User: The target is antitoxin VbhA domain-containing protein.

Target sequence: MEHEKILVHETTLEHALDVAIANQKEAQRLLDGAKAAFAAGDISEERVLQLESLLAVAAEDVKRVTKEQ

Starting nanobody, numbered sequentially: EVQLVESGGGLVQPGRSLTLSCAASGFGSNSYAMGWYRQAPGKQRELVALIFLNVPLDADSVKGRFTISRDNAKNSIYLQMNSLRPEDTALYYCAKTRFMGPMRRPEYAEYWGQGTQVTVSS

The two are predicted to dock like this:
């Protein structure tokens, strides 16, 4: 437990880029699935718009962290 | 020092509602995911609901009966549990992670609370 906390702090910058990229990838996957579900009539457009906003935030996070390198 | 403290558990009858709270301390207002997981006796810990920023990521968890929310001013998340069933009986944990990606797997949580027991007895 304590070793995991220490490792996370010590590798924060490298971990941050990996996390940002992983988050962008997951946001895209969620959005793609939501678009398909919306087209099938299973969910509302509001959810698609929400996930589009999430993807935009995730993409900006990747861009910001990349500039910090 | 990061701490996550769950509260609000208890014994309730089927069909009733319960609100769990998780107060977080020891870390700043950074972008990160927080969530609720549960572990029933003899079962593996499973994701119930996840929120990143103010966007619920797993809104269909437990078929629309549970709703996650966040109050950034209080550094807390909540789980509104409606239409409770005996199969919802479990120890409920609050967790923090930076990953949205394979977040359904509890090994990616960075910090855990100690849990609050929810018992739904028919």
């Amino acid at each position: 437990m304590e070793h995991e906390k220490i490792l996370v702090h010590e590798t924060t910058l490298e971990h941050a880029l990996d996390v940002a990229i992983a988050n962008q990838k997951e946001a895209q996957r969620l959005l793609d699935g939501a678009k398909a579900a919306f087209a099938a009539g299973d969910i509302s457009e509001e959810r698609v718009l929400q996930l589009e906003s999430l993807l935009a935030v995730a993409a900006e996070d990747v861009k910001r962290v990349t500039k910090e390198q | 020092e990061v701490q996550l403290v769950e509260s609000g558990g208890g014994l309730v009858q089927p069909g009733r509602s319960l609100t769990l709270s998780c107060a977080a301390s020891g870390f700043g207002s950074n972008s990160y995911a927080m969530g609720w997981y549960r572990q029933a006796p003899g079962k593996q810990r499973e994701l119930v609901a996840l929120i990143f920023l103010n966007v619920p990521l797993d809104a269909d968890s437990v078929k629309g009966r549970f709703t996650i929310s966040r109050d950034n001013a209080k550094n807390s998340i909540y789980l509104q549990m409606n239409s409770l069933r005996p199969e919802d009986t479990a120890l409920y944990y609050c967790a923090k992670t930076r990953f949205m990606g394979p977040m359904r797997r509890p090994e990616y949580a960075e910090y855990w609370g100690q849990g609050t027991q929810v018992t739904v007895s028919s």

All structures and binding effects here are computed predictions, not measurements.

The first round is P56Y+M100Y+G101S, in a binder with no reliable pose and so no assignable contacts. Would you call the result stronger or weaker?

Advisor: Weaker, by prediction. There is still no dependable pose to explain why, and the starting design remains the current lead.

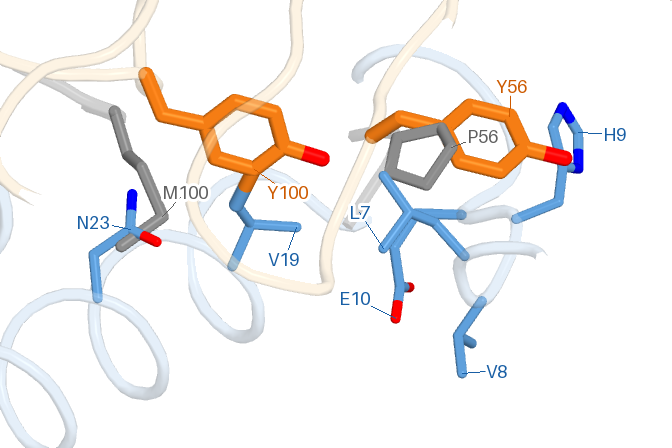
M100Y and P56Y, with old side chains gray, new ones orange and target residues, including V19 and N23, blue. Only one of the repeated predictions is pictured each time, with dashes for its possible hydrogen bonds; a bond that most other predictions lack is treated as absent in the text.

User: G101, in CDR3, likewise has no assignable contacts. Briefly: G101K and binding?

Advisor: It improves predicted binding. A credible pose appears, with K101 against target E26, probably because a positive side chain suits that acidic spot. This becomes the current lead.

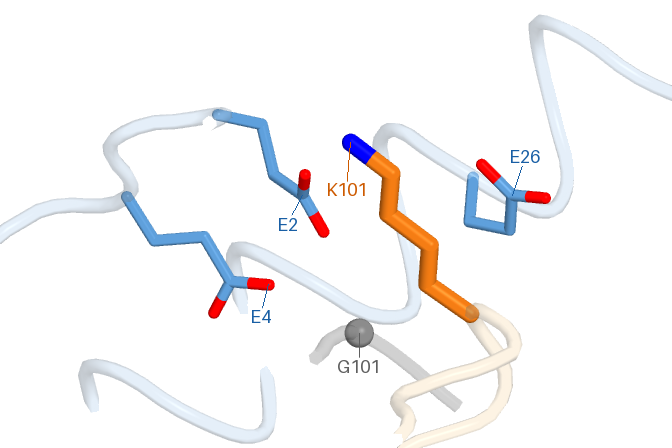
G101K with target E2, E4 and E26.

User: The binder's P56 backbone hydrogen-bonds to target R47, while K101 meets target E26 and M103 meets target E4. Does P56Y+K101H+M103D tend to improve or spoil binding?

Advisor: It is predicted to spoil it badly. The pose becomes uncertain. Removing a positive charge and adding a negative one near glutamates may be responsible, though no replacement is isolated.

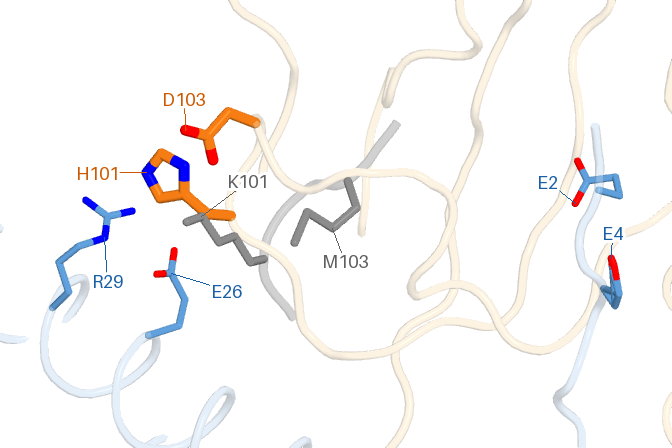
K101H and M103D with target E2, E4, E26 and R29.

User: S31, in CDR1, has no stable contact. Would you expect S31R to help engage the target?

Advisor: No, predicted engagement seems unaffected. R31 only grazes target D61 and V65, apparently too lightly to matter, so the current lead stays.

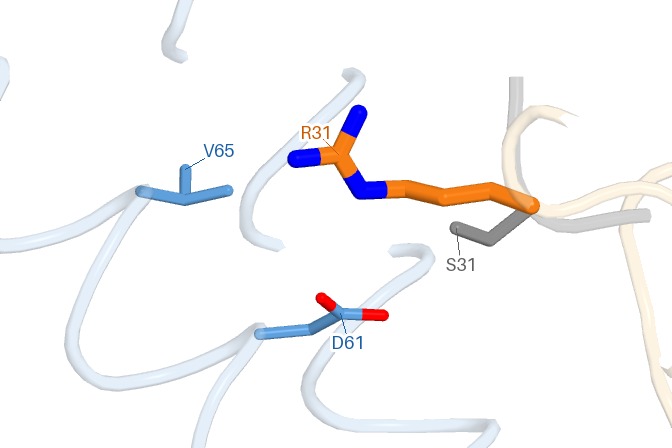
S31R with target D61 and V65.

User: Binder V55 rests on target L54, P56 bonds to target R47, and K101 meets target E26. Would V55W+P56D+K101Y give a stronger or weaker binder?

Advisor: Much weaker, as modelled. No trustworthy pose remains. Tryptophan may crowd the interface, and tyrosine gives up lysine's charge, but their effects cannot be separated from P56D.

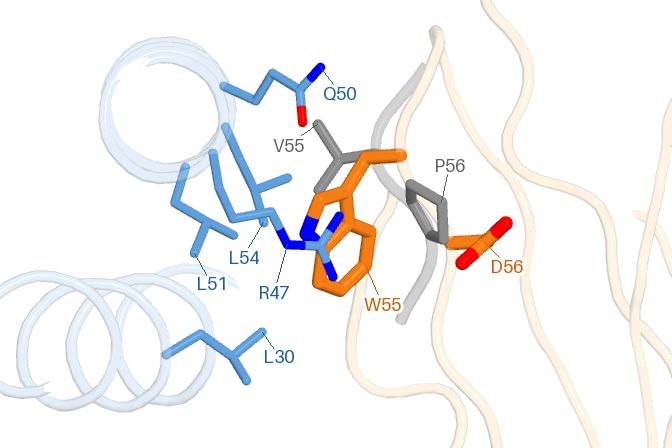
V55W and P56D with target R47, Q50 and L54.

User: Binder L57 brushes target L30 and L54, P102 brushes target E26, and M103 lies against target E4. What does L57R+P102V+M103D do to binding?

Advisor: It impairs predicted binding and leaves no reliable pose. Both variants containing M103D lose ground, which fits repulsion from target E4 without proving it.

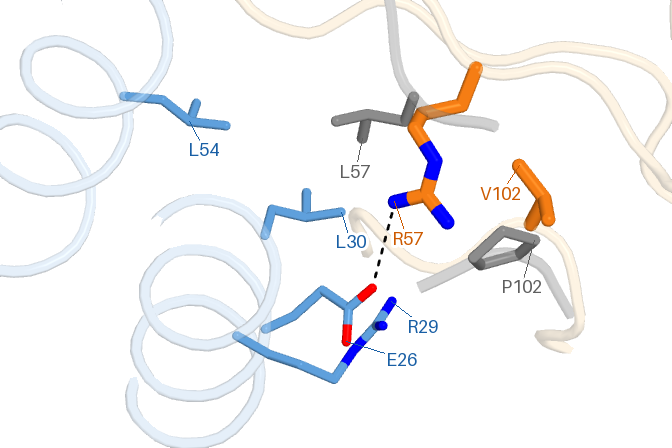
L57R and P102V with target E26, R29, L30 and L54.

User: K101 still sits against target E26. Does K101V alone improve or spoil binding?

Advisor: It is expected to spoil it. The pose is no longer well defined, suggesting that short, uncharged valine cannot supply the reach or charge this site favors.

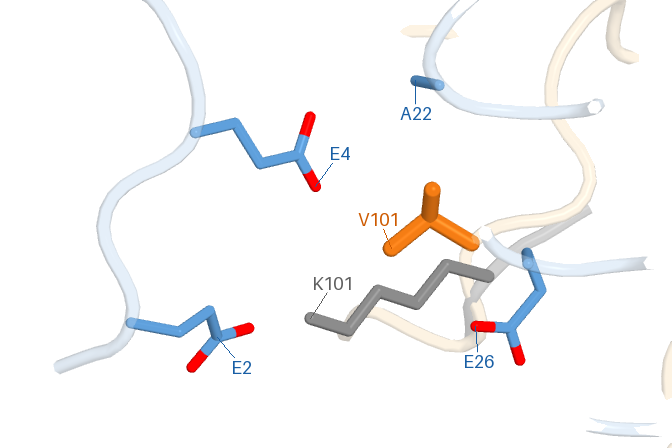
K101V with target E2, E4, A22 and E26.

User: Binder R98 touches target V19 and makes a backbone hydrogen bond to target N23; S31 and R104 lack steady partners. Should S31R+R98L+R104L help engagement?

Advisor: Yes, it should help, and it becomes the current lead. In a shifted pose, R31 forms a salt bridge with target D61, though near the like-charged R64. L98 keeps both of arginine's contacts, L104 has no steady partner, and binder Y108 gains target H15. Since S31R alone changes little, the leucines probably contribute, perhaps because L98 suits the nonpolar V19.

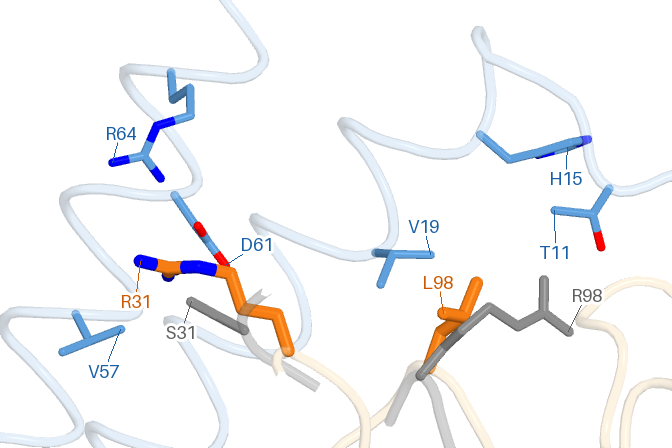
R98L and S31R with target H15, V19, D61 and R64.

User: F52, in CDR2, leans on target L54. Would F52L make a stronger or weaker binder?

Advisor: Weaker, the predictions say. L52 touches target N23 and L54, but the binder shifts. Despite gains elsewhere, its V55, P56 and L57 lose their respective contacts with target Q50, R47 and L30. The larger ring may hold this loop in position.

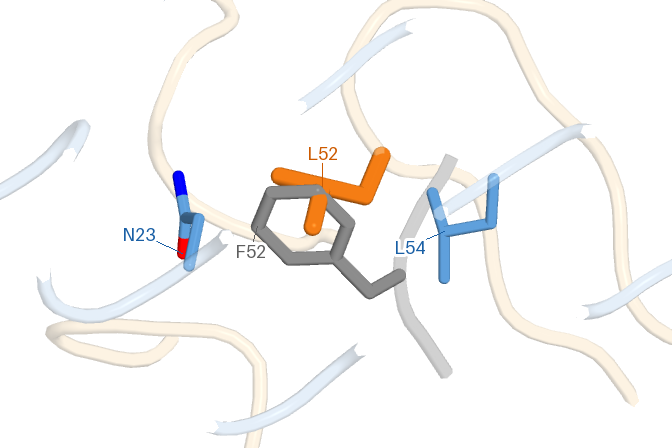
F52L with target N23 and L54.

User: Binder F99 covers target V19 and A22. Briefly: F99Y and binding?

Advisor: Essentially no predicted effect, so it is not kept. Y99 covers the same pair, suggesting that the ring does the work and the hydroxyl adds little.

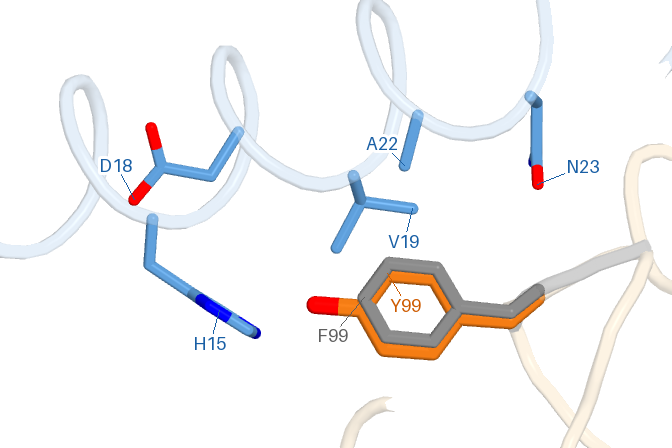
F99Y with target V19, A22 and N23.

User: Binder R31 pairs with target D61, and V55 touches target Q50. Binder M100 contacts target N23, E26 and L54, with a backbone bond to N23. Does R31V+V55E+M100L tend to improve or spoil binding?

Advisor: It spoils modelled binding severely, leaving no credible pose. Losing the salt bridge or adding a negative charge at a packing position could each contribute.

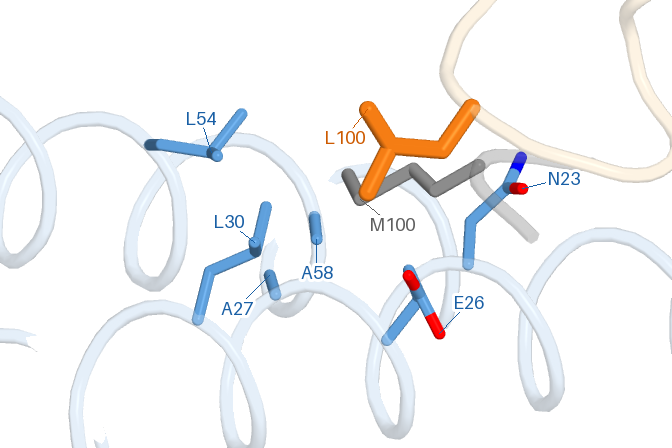
M100L with target N23, E26, A27 and L54.

User: Binder T97 has no lasting contact, while F99 and M100 sit as just described. Would you expect T97S+F99Y+M100L to help?

Advisor: Yes, it should, and all three carry forward. S97 stays free, and Y99 and L100 retain their predecessors' partners. The pose moves: binder F52 gains target V57 and A58, and L53 gains target D61, while V55, P56 and L57 release target Q50, R47 and L30.

That new packing may explain the gain, though no single replacement earns the credit. The same three contacts vanish with F52L, so losing them is not harmful in every setting, and neither is M100L.

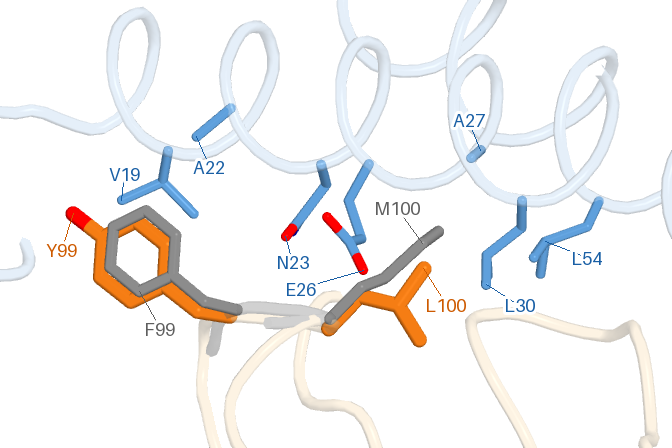
M100L and F99Y with target V19, A22, N23, E26 and L54.

User: Binder L57 rests on target Q50 and L51, D58 makes a backbone bond to target R47, and Y99 covers target V19 and A22. Is L57N+D58E+Y99I stronger or weaker?

Advisor: Far weaker, by prediction. The binder has no dependable placement, possibly because it gives up both leucine's nonpolar packing and a broad aromatic ring.

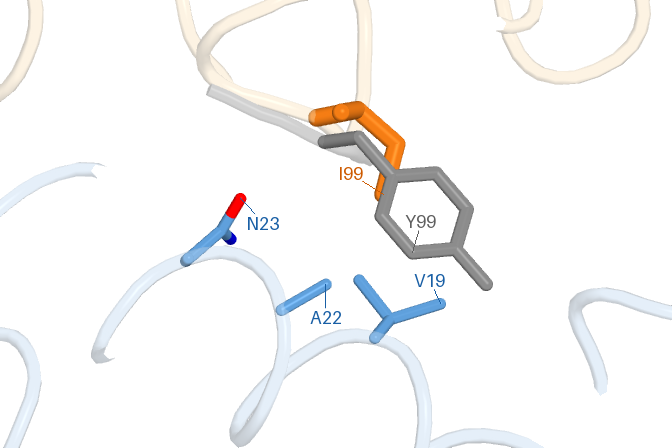
Y99I with target V19, A22 and N23.

User: Binder N54 skims target V57, L57 rests on target Q50 and L51, and E110 has no steady partner. What does N54L+L57T+E110V do to binding?

Advisor: It greatly impairs computed binding. The binder's L54 and V110 make no stable contact, and T57 only grazes target R47, Q50 and L51. Binder K63 also loses a salt bridge to target E46. Threonine may be too short to fill leucine's place.

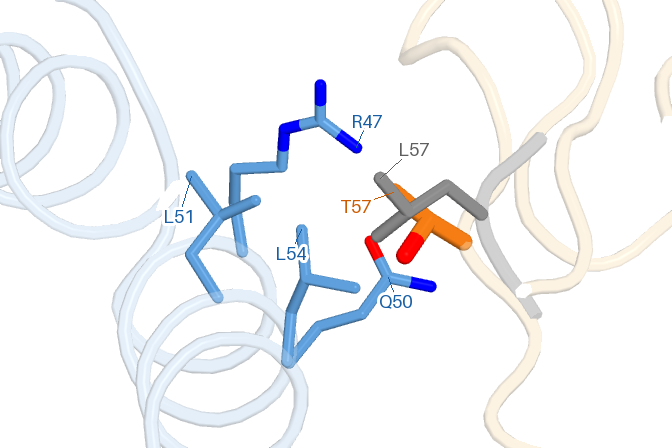
L57T with target R47, Q50, L51 and L54.

User: Binder R31 forms its salt bridge with target D61, Y99 covers target V19 and A22, and Y108 now lacks a steady contact. Does R31H+Y99F+Y108G improve or spoil binding?

Advisor: It is predicted to improve it, giving a new current lead. H31 and G108 have no stable partners, and F99 keeps the same pair. As the pose shifts, binder Y32 settles against target V19 and D61, hydrogen-bonding to the latter. That may more than repay the lost salt bridge, although which replacement allows it is unclear.

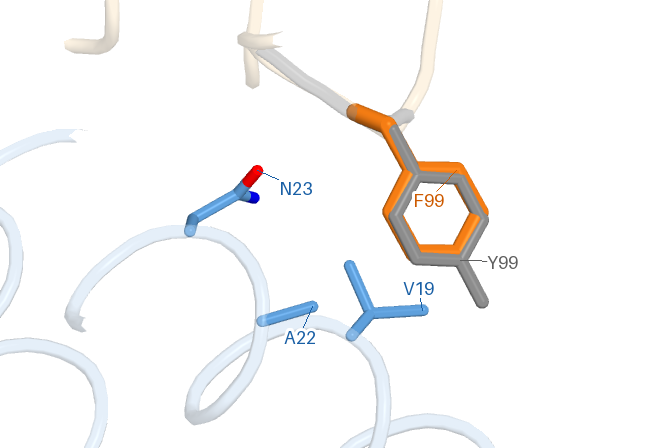
Y99F with target V19, A22 and N23.

User: Binder M103 no longer touches the target consistently. Would M103L help engagement?

Advisor: No, it is expected to hinder it. L103 also lacks a steady partner, while binder L100 loses target A27. The effect seems indirect, and the contacts do not reveal how it arises.

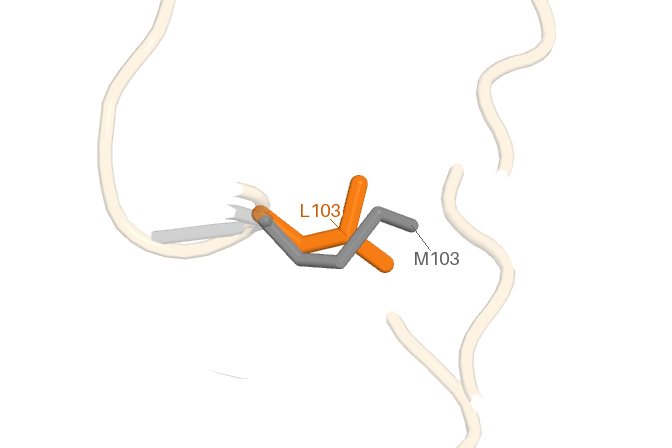
M103L, with no target residue near enough to draw.

User: Binder N30 and H31 have no stable contacts, while F52 nestles among target N23, L54, V57 and A58. Would N30S+H31R+F52L be stronger or weaker?

Advisor: Weaker, as modelled. S30 stays free, R31 regains the salt bridge to target D61 near R64, and binder K63 gains a hydrogen bond to target S44. However, L52 reaches only target N23 and L54, and binder Y32 loses its contacts. Leucine probably covers too little surface, and arginine may compete with Y32 for target D61.

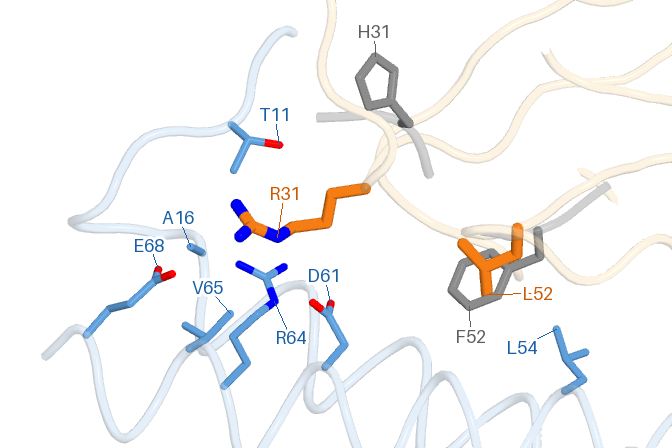
F52L and H31R with target L54, D61 and R64.

User: Which design is best overall?

Advisor: The one from the R31H+Y99F+Y108G round. Relative to the start it carries S31H+T97S+R98L+M100L+G101K+R104L+Y108G, and it has far better predicted binding and a confidently modelled interface.

Its sequence is: EVQLVESGGGLVQPGRSLTLSCAASGFGSNHYAMGWYRQAPGKQRELVALIFLNVPLDADSVKGRFTISRDNAKNSIYLQMNSLRPEDTALYYCAKSLFLKPMLRPEGAEYWGQGTQVTVSS

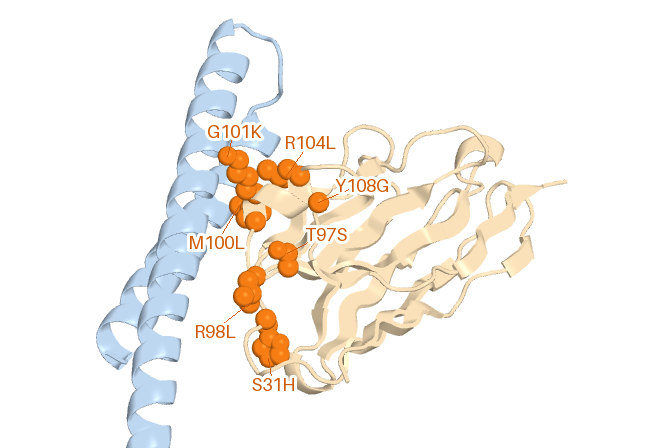
The final complex, with the target pale blue, the binder pale orange and side chains that differ from the start as orange spheres.

User: What does this target want from a binder?

Advisor: The predictions favor nonpolar packing along its helices, supported by polar anchors. In CDR3, that means an aromatic ring at 99 over target V19 and A22, leucine at 100 against target E26, A27 and L54, and lysine at 101 beside target E26. Binder L104 ends up against target E26 and L30, while L98 and L100 make backbone hydrogen bonds to target N23.

In CDR2, they favor phenylalanine at 52 and nonpolar L53, V55 and L57 along the target stretch from Q50 to D61. Target R47 takes a backbone bond from binder D58 and a salt bridge from framework D60. In CDR1, they favor Y32 bonding to target D61, with no need for arginine at 31.

They disfavor shrinking binder F52 to leucine, giving up K101, and making M103L. Acidic residues at 55 or 103 and polar ones at 57 also look risky, though that evidence comes only from combined replacements.